Designing a minibinder for a phage XkdN-like protein

The target, a phage XkdN-like protein from Oceanobacillus (possibly one domain of it): MTRPKISLMEAYMIETMRVNGITNEEIIAGVKAKDVSGWKQINEKFDFEQLIALAEKDLAAFEKVIHDGYAVKFVTVGGLERLLSLKFGKEDGKDYQKQQAGVIDLNLDEPALNELKQILSLNWKVEDGAEGISVLLKDQKDFS

The starting binder, 86 residues long: HYDLDNFEIKEFMEDENFIFLAVLLLNEGVYFYYELDRKTREILEALIKDKNGELLATITKNGKRFKKERKIAEKLRDKVLKKIDQ

A model of the two together, with the target as the first chain:
């Protein structure tokens, strides 16, 4: 069964809640109760009510996002870096080297790499090289 | 105050339902990230990040916050799409 696709912002919100100690069960319970006000202090810029809207559209899909995993509709270069930090605990200059079009020398074990591959949007190419994993944007159209 | 005429399209992807963009404002170093409806080009979601990658605004289809930023994002979207449509 393919993973439900969510926006990059929805992924940010979920993973930020997790790193702040909010469990999957608490995420689901709060969204079902439409009570997300306690999360606003985590990041004032996030619109946590969007998770309520996501669940209202398809609660079963939302629960699968939380329990089984998600894919992201469009992962930007900055989004990749943020997800590597939030979900995988990987930091620029420590666990990988930042490139203009992605990252190289990324240190991930096989389960983490498989998880990342399932999250990434189709604009990314993942290669396992001698010095580590590369995650680089596929060729982009030049609009200059 | 943003210079909306000095931008670069850094990332572009589309599918049957959406247009996705990452747009850099060159003078400010600010990124605008878009998810647009494929047919109407309405902003379904937009993120604005400063030059340090810190989130400045989140714009959602039904959101009530960041109204000034939404207007800016709409103007930039129009300029970007004009360039893409060329």
């Amino acid at each position: 069964m393919t993973r439900p696709k969510i926006s990059l912002m929805e992924a940010y919100m979920i993973e930020t809640m997790r790193v702040n100690g909010i469990t999957n069960e608490e995420i689901i319970a709060g969204v079902k109760a439409k009570d997300v006000s306690g999360w606003k202090q985590i990041n004032e810029k996030f619109d946590f009510e969007q998770l309520i809207a996501l669940a209202e559209k398809d609660l079963a899909a939302f629960e699968k996002v939380i329990h089984d995993g998600y894919a992201v509709k469009f992962v930007t270069v900055g989004g990749l870096e943020r997800l590597l930090s939030l979900k995988f605990g990987k930091e620029d200059g420590k666990d990988y080297q930042k490139q203009q079009a992605g990252v190289i020398d990324l240190n991930l074990d096989e389960p983490a790499l498989n998880e990342l591959k399932q999250i990434l949007s189709l604009n990314w190419k993942v290669e396992d090289g001698a010095e580590g994993i590369s995650v680089l944007l596929k060729d982009q159209k030049d609009f200059s | 105050h943003y210079d909306l005429d000095n931008f670069e399209i850094k990332e572009f992807m589309e599918d049957e339902n959406f247009i996705f963009l990452a747009v850099l404002l060159l003078n400010e170093g600010v990124y605008f990230y878009y998810e647009l409806d494929r047919k109407t080009r309405e902003i379904l979601e937009a993120l604005i990040k400063d030059k340090n990658g810190e989130l400045l605004a989140t714009i959602t289809k039904n959101g009530k916050r960041f109204k000034k930023e939404r207007k800016i994002a709409e103007k930039l979207r129009d300029k970007v799409l004009k360039k893409i449509d060329q």

The site combines helices and loops. The target offers nonpolar surface at Met9, Tyr12, Phe74, Leu137 and Phe143, with charged residues such as Glu10, Lys45 and Lys73 alongside. The binder meets it mostly with beta strands. Every structure and binding effect described here is a computational prediction, not a measurement.

Each variant is built on the running best, initially the starting binder, and compared with it.

Variant 1. E11L replaces a strand 1 glutamate that rests against the target's Thr76, Val77 and Leu137 and hydrogen bonds to the Val77 backbone. The result is predicted to be a much looser binder. Leu11 touches the target's Phe74, Leu137 and Gln140, but its side chain cannot hydrogen bond, and the new packing apparently does not compensate.

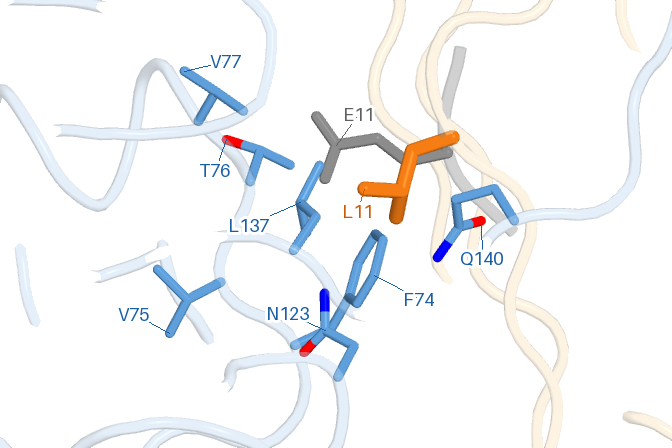
E11L, with the old side chain gray, the new one orange, and target residues including Thr76, Val77 and Leu137 blue. Only one of the repeated predictions is pictured each time, with dashes for its possible hydrogen bonds; the text goes by what most predictions agree on, which may be fewer bonds.

Variant 2. L21M and L56P change leucines that graze the target's Phe74 and Lys45, respectively, while E45R replaces a glutamate that touches its Met9 and hydrogen bonds to its Ser7 and Gln50. Together they yield far looser predicted binding. No reliable bound structure emerges. Arginine might seem suited to the target's nearby Glu10, but lost hydrogen bonds or a proline in a strand could outweigh that attraction.

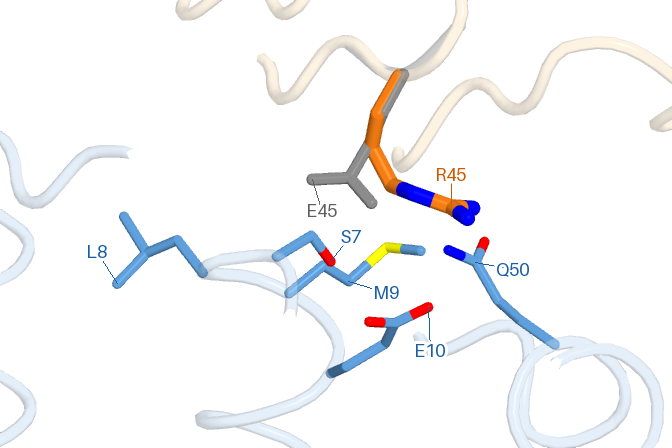
E45R overlaid on the earlier design's pose, with target Ser7, Met9, Glu10 and Gln50.

Variant 3. E45N shortens that same glutamate, F20Y alters a ring lying against the target's Lys73 and Phe74, and L55V trims a leucine against its Lys45 and Phe46. The modelled interface is much less stable. The binder cannot be placed with confidence, so contacts do not reveal which substitution is responsible.

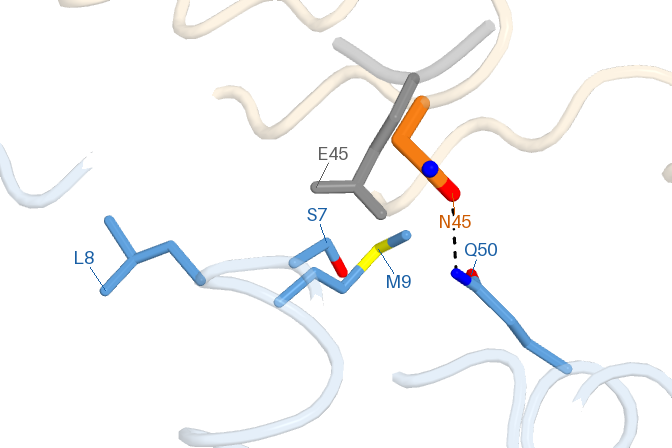
E45N beside target Ser7, Met9 and Gln50.

Variant 4. E11S removes the glutamate bonded to the target's Val77, and L56Q changes a leucine skimming its Lys45. With both applied, predicted binding falls sharply. Ser11 only brushes the target's Phe74, and the binder's Lys83 and Ile84 lose hold of target Phe143. Serine can hydrogen bond, but is probably too short to reach Val77.

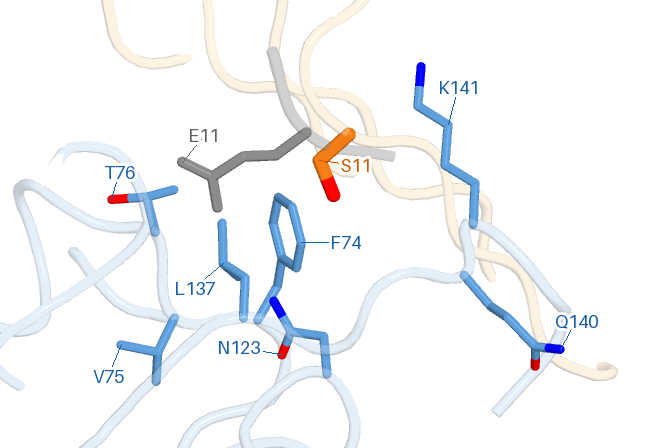
E11S among target Phe74, Thr76 and Leu137.

Variant 5. F20D swaps the ring against the target's Lys73 and Phe74 for an acid, and L55A cuts back the leucine against its Lys45 and Phe46. The resulting binder is expected to be far looser. Its placement is uncertain, though both substitutions remove nonpolar surface, which an acid near Lys73 may be unable to replace.

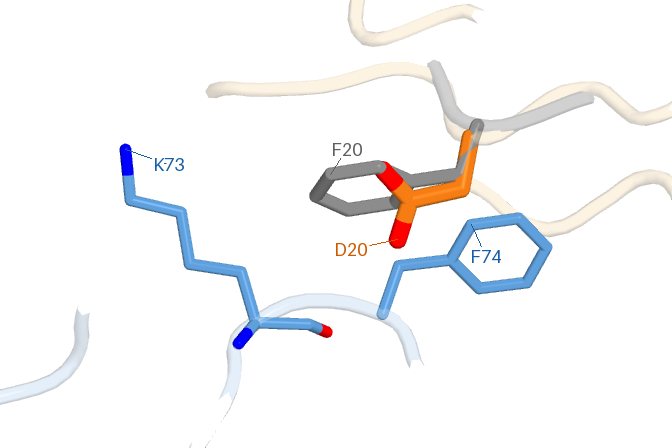
F20D overlaid on the earlier design's pose, with target Lys73 and Phe74.

Variant 6. I9T changes a strand 1 isoleucine that leans on the target's Phe143. It yields looser computed binding. Thr9 still touches that ring, and the binder's Glu8 now meets target Ser144. The smaller, more polar threonine is probably a poorer partner for phenylalanine.

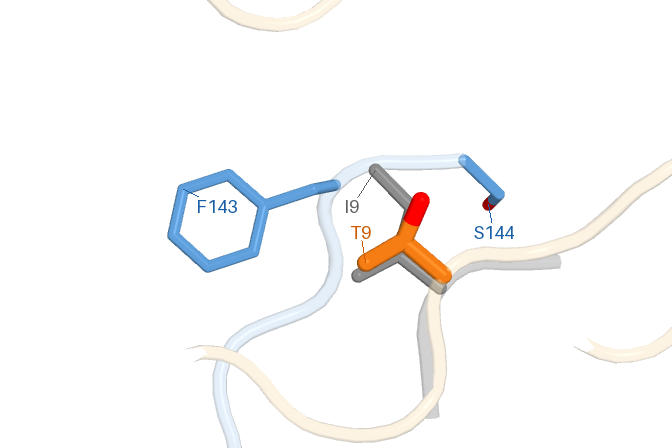
I9T with target Phe143 and Ser144.

Variant 7. E11F puts a ring in place of the glutamate bonded to the target's Val77, and I84N changes a helix residue touching its Phe143. The predicted interface is far less stable. There is no dependable structure to inspect, but losing a hydrogen bond at one position and nonpolar packing at the other could both contribute.

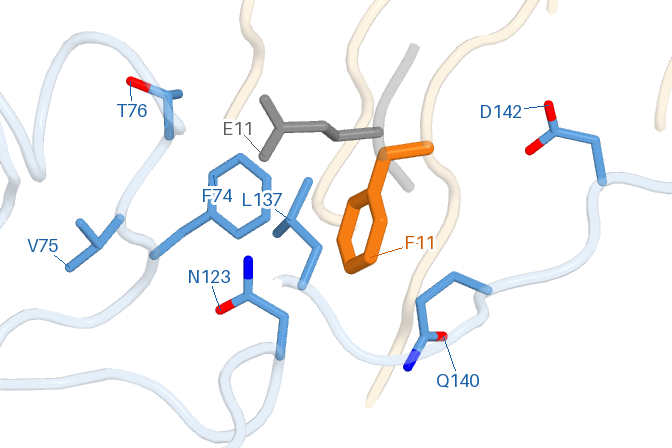
E11F near target Phe74, Thr76 and Leu137.

Variant 8. F18E replaces a strand 2 phenylalanine that only just reaches the target's Lys73. When it is applied, predicted binding goes up. Glu18 forms a salt bridge with Lys73, and the binder's Glu45 gains a hydrogen bond to the backbone of target Met9. An underused ring has become a charge partner, which likely explains the gain. F18E is carried forward.

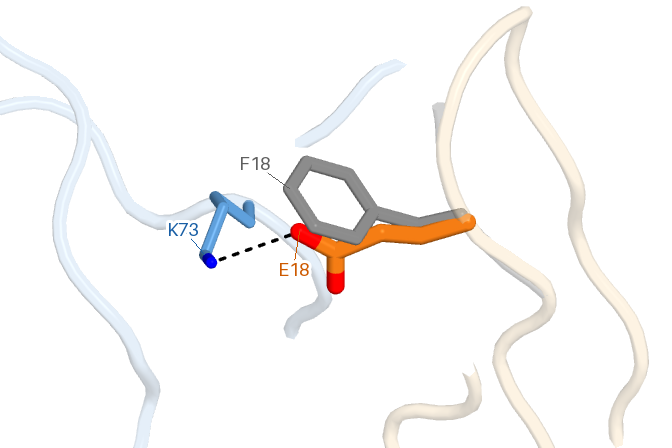
F18E with target Lys73.

Variant 9. F20I replaces the ring against the target's Lys73 and Phe74, and L21V shortens its neighbour, which grazes Phe74. The result is a much looser binder in the prediction. No convincing complex forms. Both positions stay nonpolar, hinting that shape matters as well, though their effects cannot be separated.

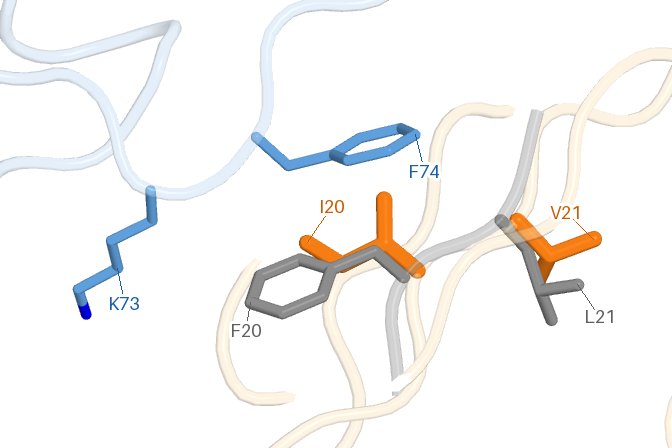
F20I and L21V beside target Lys73 and Phe74.

Variant 10. E45L replaces the glutamate now hydrogen bonded to the target's Ser7 and Met9 backbone, and F66I changes a loop ring resting on its Lys45. The pair yields far weaker modelled binding. Leu45 keeps only the packing against Met9, and Ile66 makes no lasting contact. The binder's Arg65 also loses its bonds to the target backbone at Glu44 and Phe46, and binder Leu47 leaves target Tyr12. The cost may be spread across both regions.

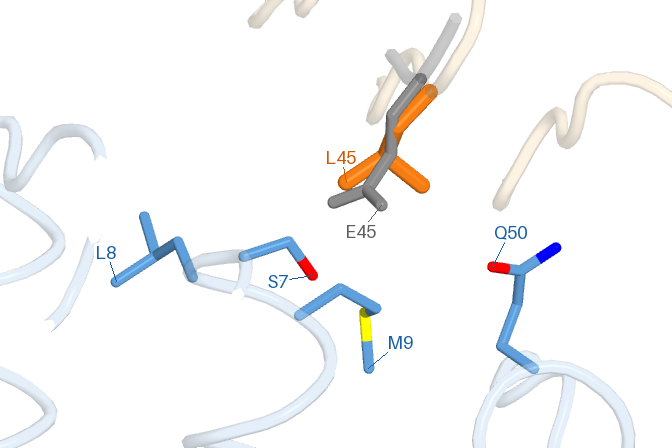
E45L with target Ser7, Met9 and Gln50.

Variant 11. E11S again removes the glutamate bonded to target Val77, and Y34F changes a residue with no regular target contact. With them comes F12D, at a position whose ring touches the target's Lys141 and Phe143 and whose backbone bonds to its Gln140. The computed interface is less stable. Ser11 retains target Leu137, Asp12 merely skims target Phe74, and the binder's Ile9 loses Phe143, suggesting that strand 1 has loosened its grip.

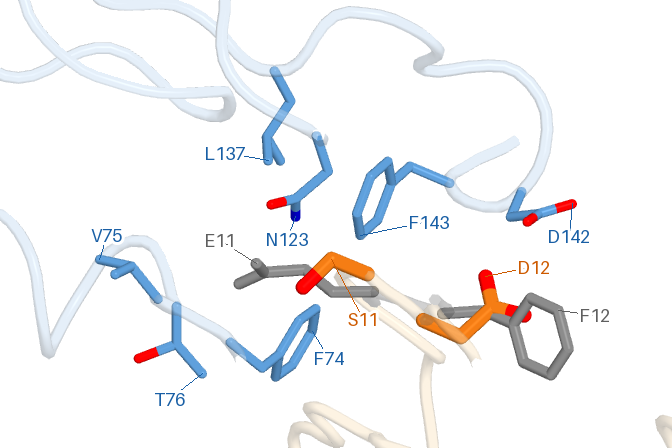
E11S and F12D among target Phe74, Leu137 and Phe143.

Variant 12. K10A trims a lysine that brushes the target's Gln140, and M13G removes a side chain lying against its Phe74 and Asn123. With both applied, predicted binding rises. Ala10 and Gly13 make only glancing contact, while the binder's Glu11 gains packing against target Phe74 and Val77. Less bulk may let strand 1 settle closer, although neither substitution can be credited alone. Both are carried forward.

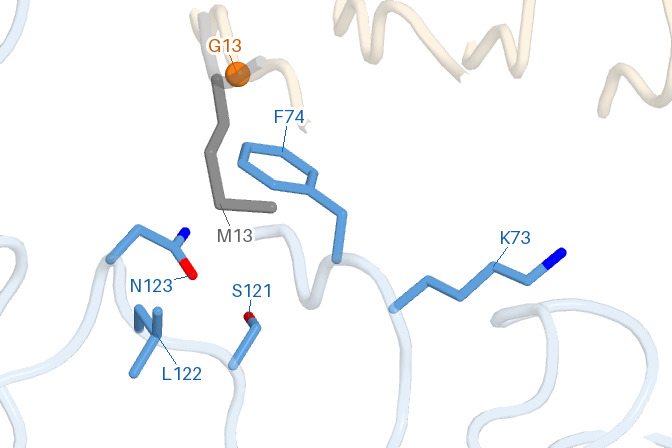
M13G near target Lys73, Phe74 and Asn123.

Variant 13. E11T shortens the glutamate bonded to target Val77, F20Q removes the ring against target Lys73 and Phe74, and E35T changes a strand 3 residue now touching target Ser7. The resulting binder is predicted to be much looser. Its position is unresolved, but the loss fits the earlier variants that altered Glu11 or Phe20.

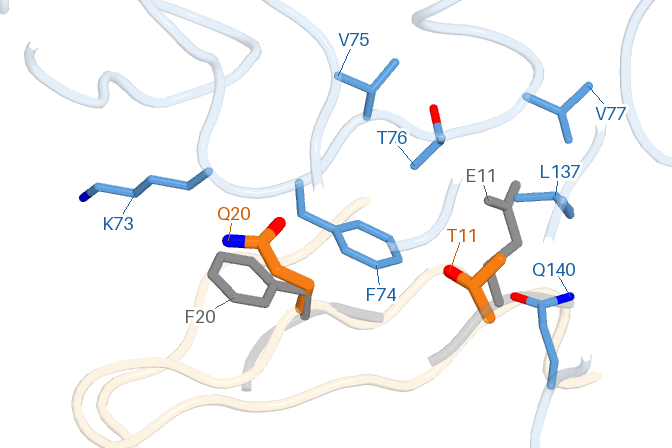
E11T and F20Q overlaid on the earlier design's pose, with target Lys73, Phe74 and Val77.

Variant 14. F12Y adds a hydroxyl to the ring against the target's Lys141 and Phe143. It yields a binder predicted to be about equivalent to the running best. Tyr12 touches the same residues, so the ring probably does the work. Phe12 stays.

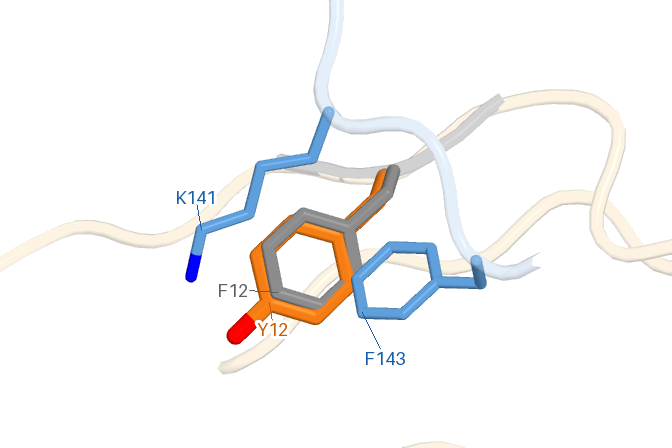
F12Y with target Lys141 and Phe143.

Variant 15. On strand 4, L47M replaces a leucine against the target's Met9 and Tyr12, and K49Y replaces a lysine that touches and hydrogen bonds to that tyrosine. The modelled interface is about as stable as before. Met47 adds contact with target Leu8, whose backbone now bonds to the binder's Glu35. However, Tyr49 meets target Arg82 instead of Tyr12, and binder Phe12 loses target Lys141. Gains and losses seem to cancel, and the running best is unchanged.

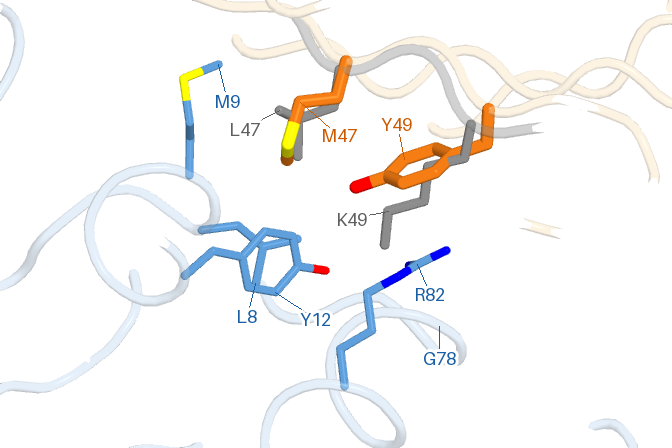
L47M and K49Y among target Leu8, Met9, Tyr12 and Arg82.

Variant 16. L47I and K49Y change the same residues facing the target's Met9 and Tyr12, joined by Y31E at a strand 3 position without steady contact. With all three applied, predicted binding goes up. Ile47 and Tyr49 preserve their predecessors' contacts, including the hydrogen bond, and Glu31 grazes target Thr76. The binder's Gly53 and Leu55 engage target Arg82, and its Glu35 bonds to the target's Leu8 backbone, though its Thr60 loses a bond to target Asp47. Reaching Arg82 while keeping the bond to Tyr12 may explain the gain, but no substitution is isolated. All three are kept.

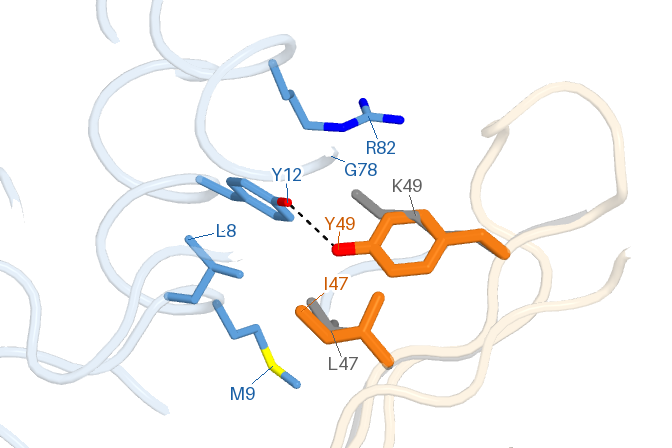
K49Y and L47I among target Met9, Tyr12 and Arg82.

The overall best is variant 16, which carries K10A, M13G, F18E, Y31E, L47I and K49Y and is predicted to bind far better than the starting binder.

Its sequence: HYDLDNFEIAEFGEDENEIFLAVLLLNEGVEFYYELDRKTREILEAIIYDKNGELLATITKNGKRFKKERKIAEKLRDKVLKKIDQ

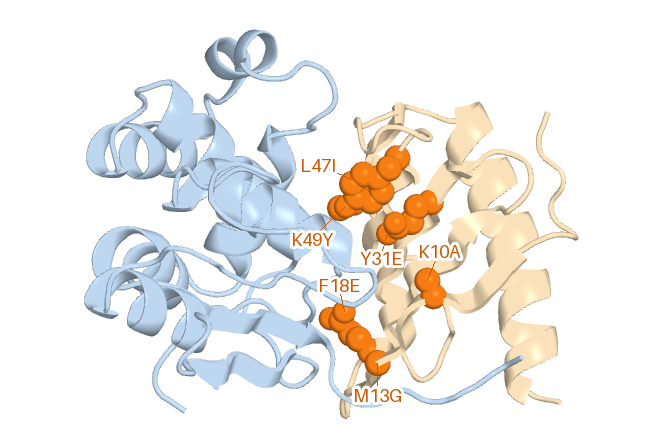
The final complex, with the target pale blue, the binder pale orange and side chains that differ from the start as orange spheres.

For this target, the predictions favor well-placed glutamates on the binder: Glu11 for the target's Val77 backbone, Glu18 for its Lys73, and Glu45 for its Ser7 and Met9 backbone. Single substitutions support the first two, whereas Glu45 changes only in combinations.

Around these, the predictions favor nonpolar packing. Binder Ile9 and an aromatic ring at position 12 cover target Phe143, and binder Phe20 covers target Lys73 and Phe74. A nonpolar residue at binder position 47 meets target Met9, with a hydrogen bonding partner for target Tyr12 at position 49. Small residues at binder positions 10 and 13 are favored as a pair.

The predictions argue against shortening Glu11 or making it nonpolar, and against a small polar residue in place of Ile9. Every variant that replaces the binder's Phe20, Glu45 or Leu55 also has much weaker predicted binding, although other substitutions always accompany those changes.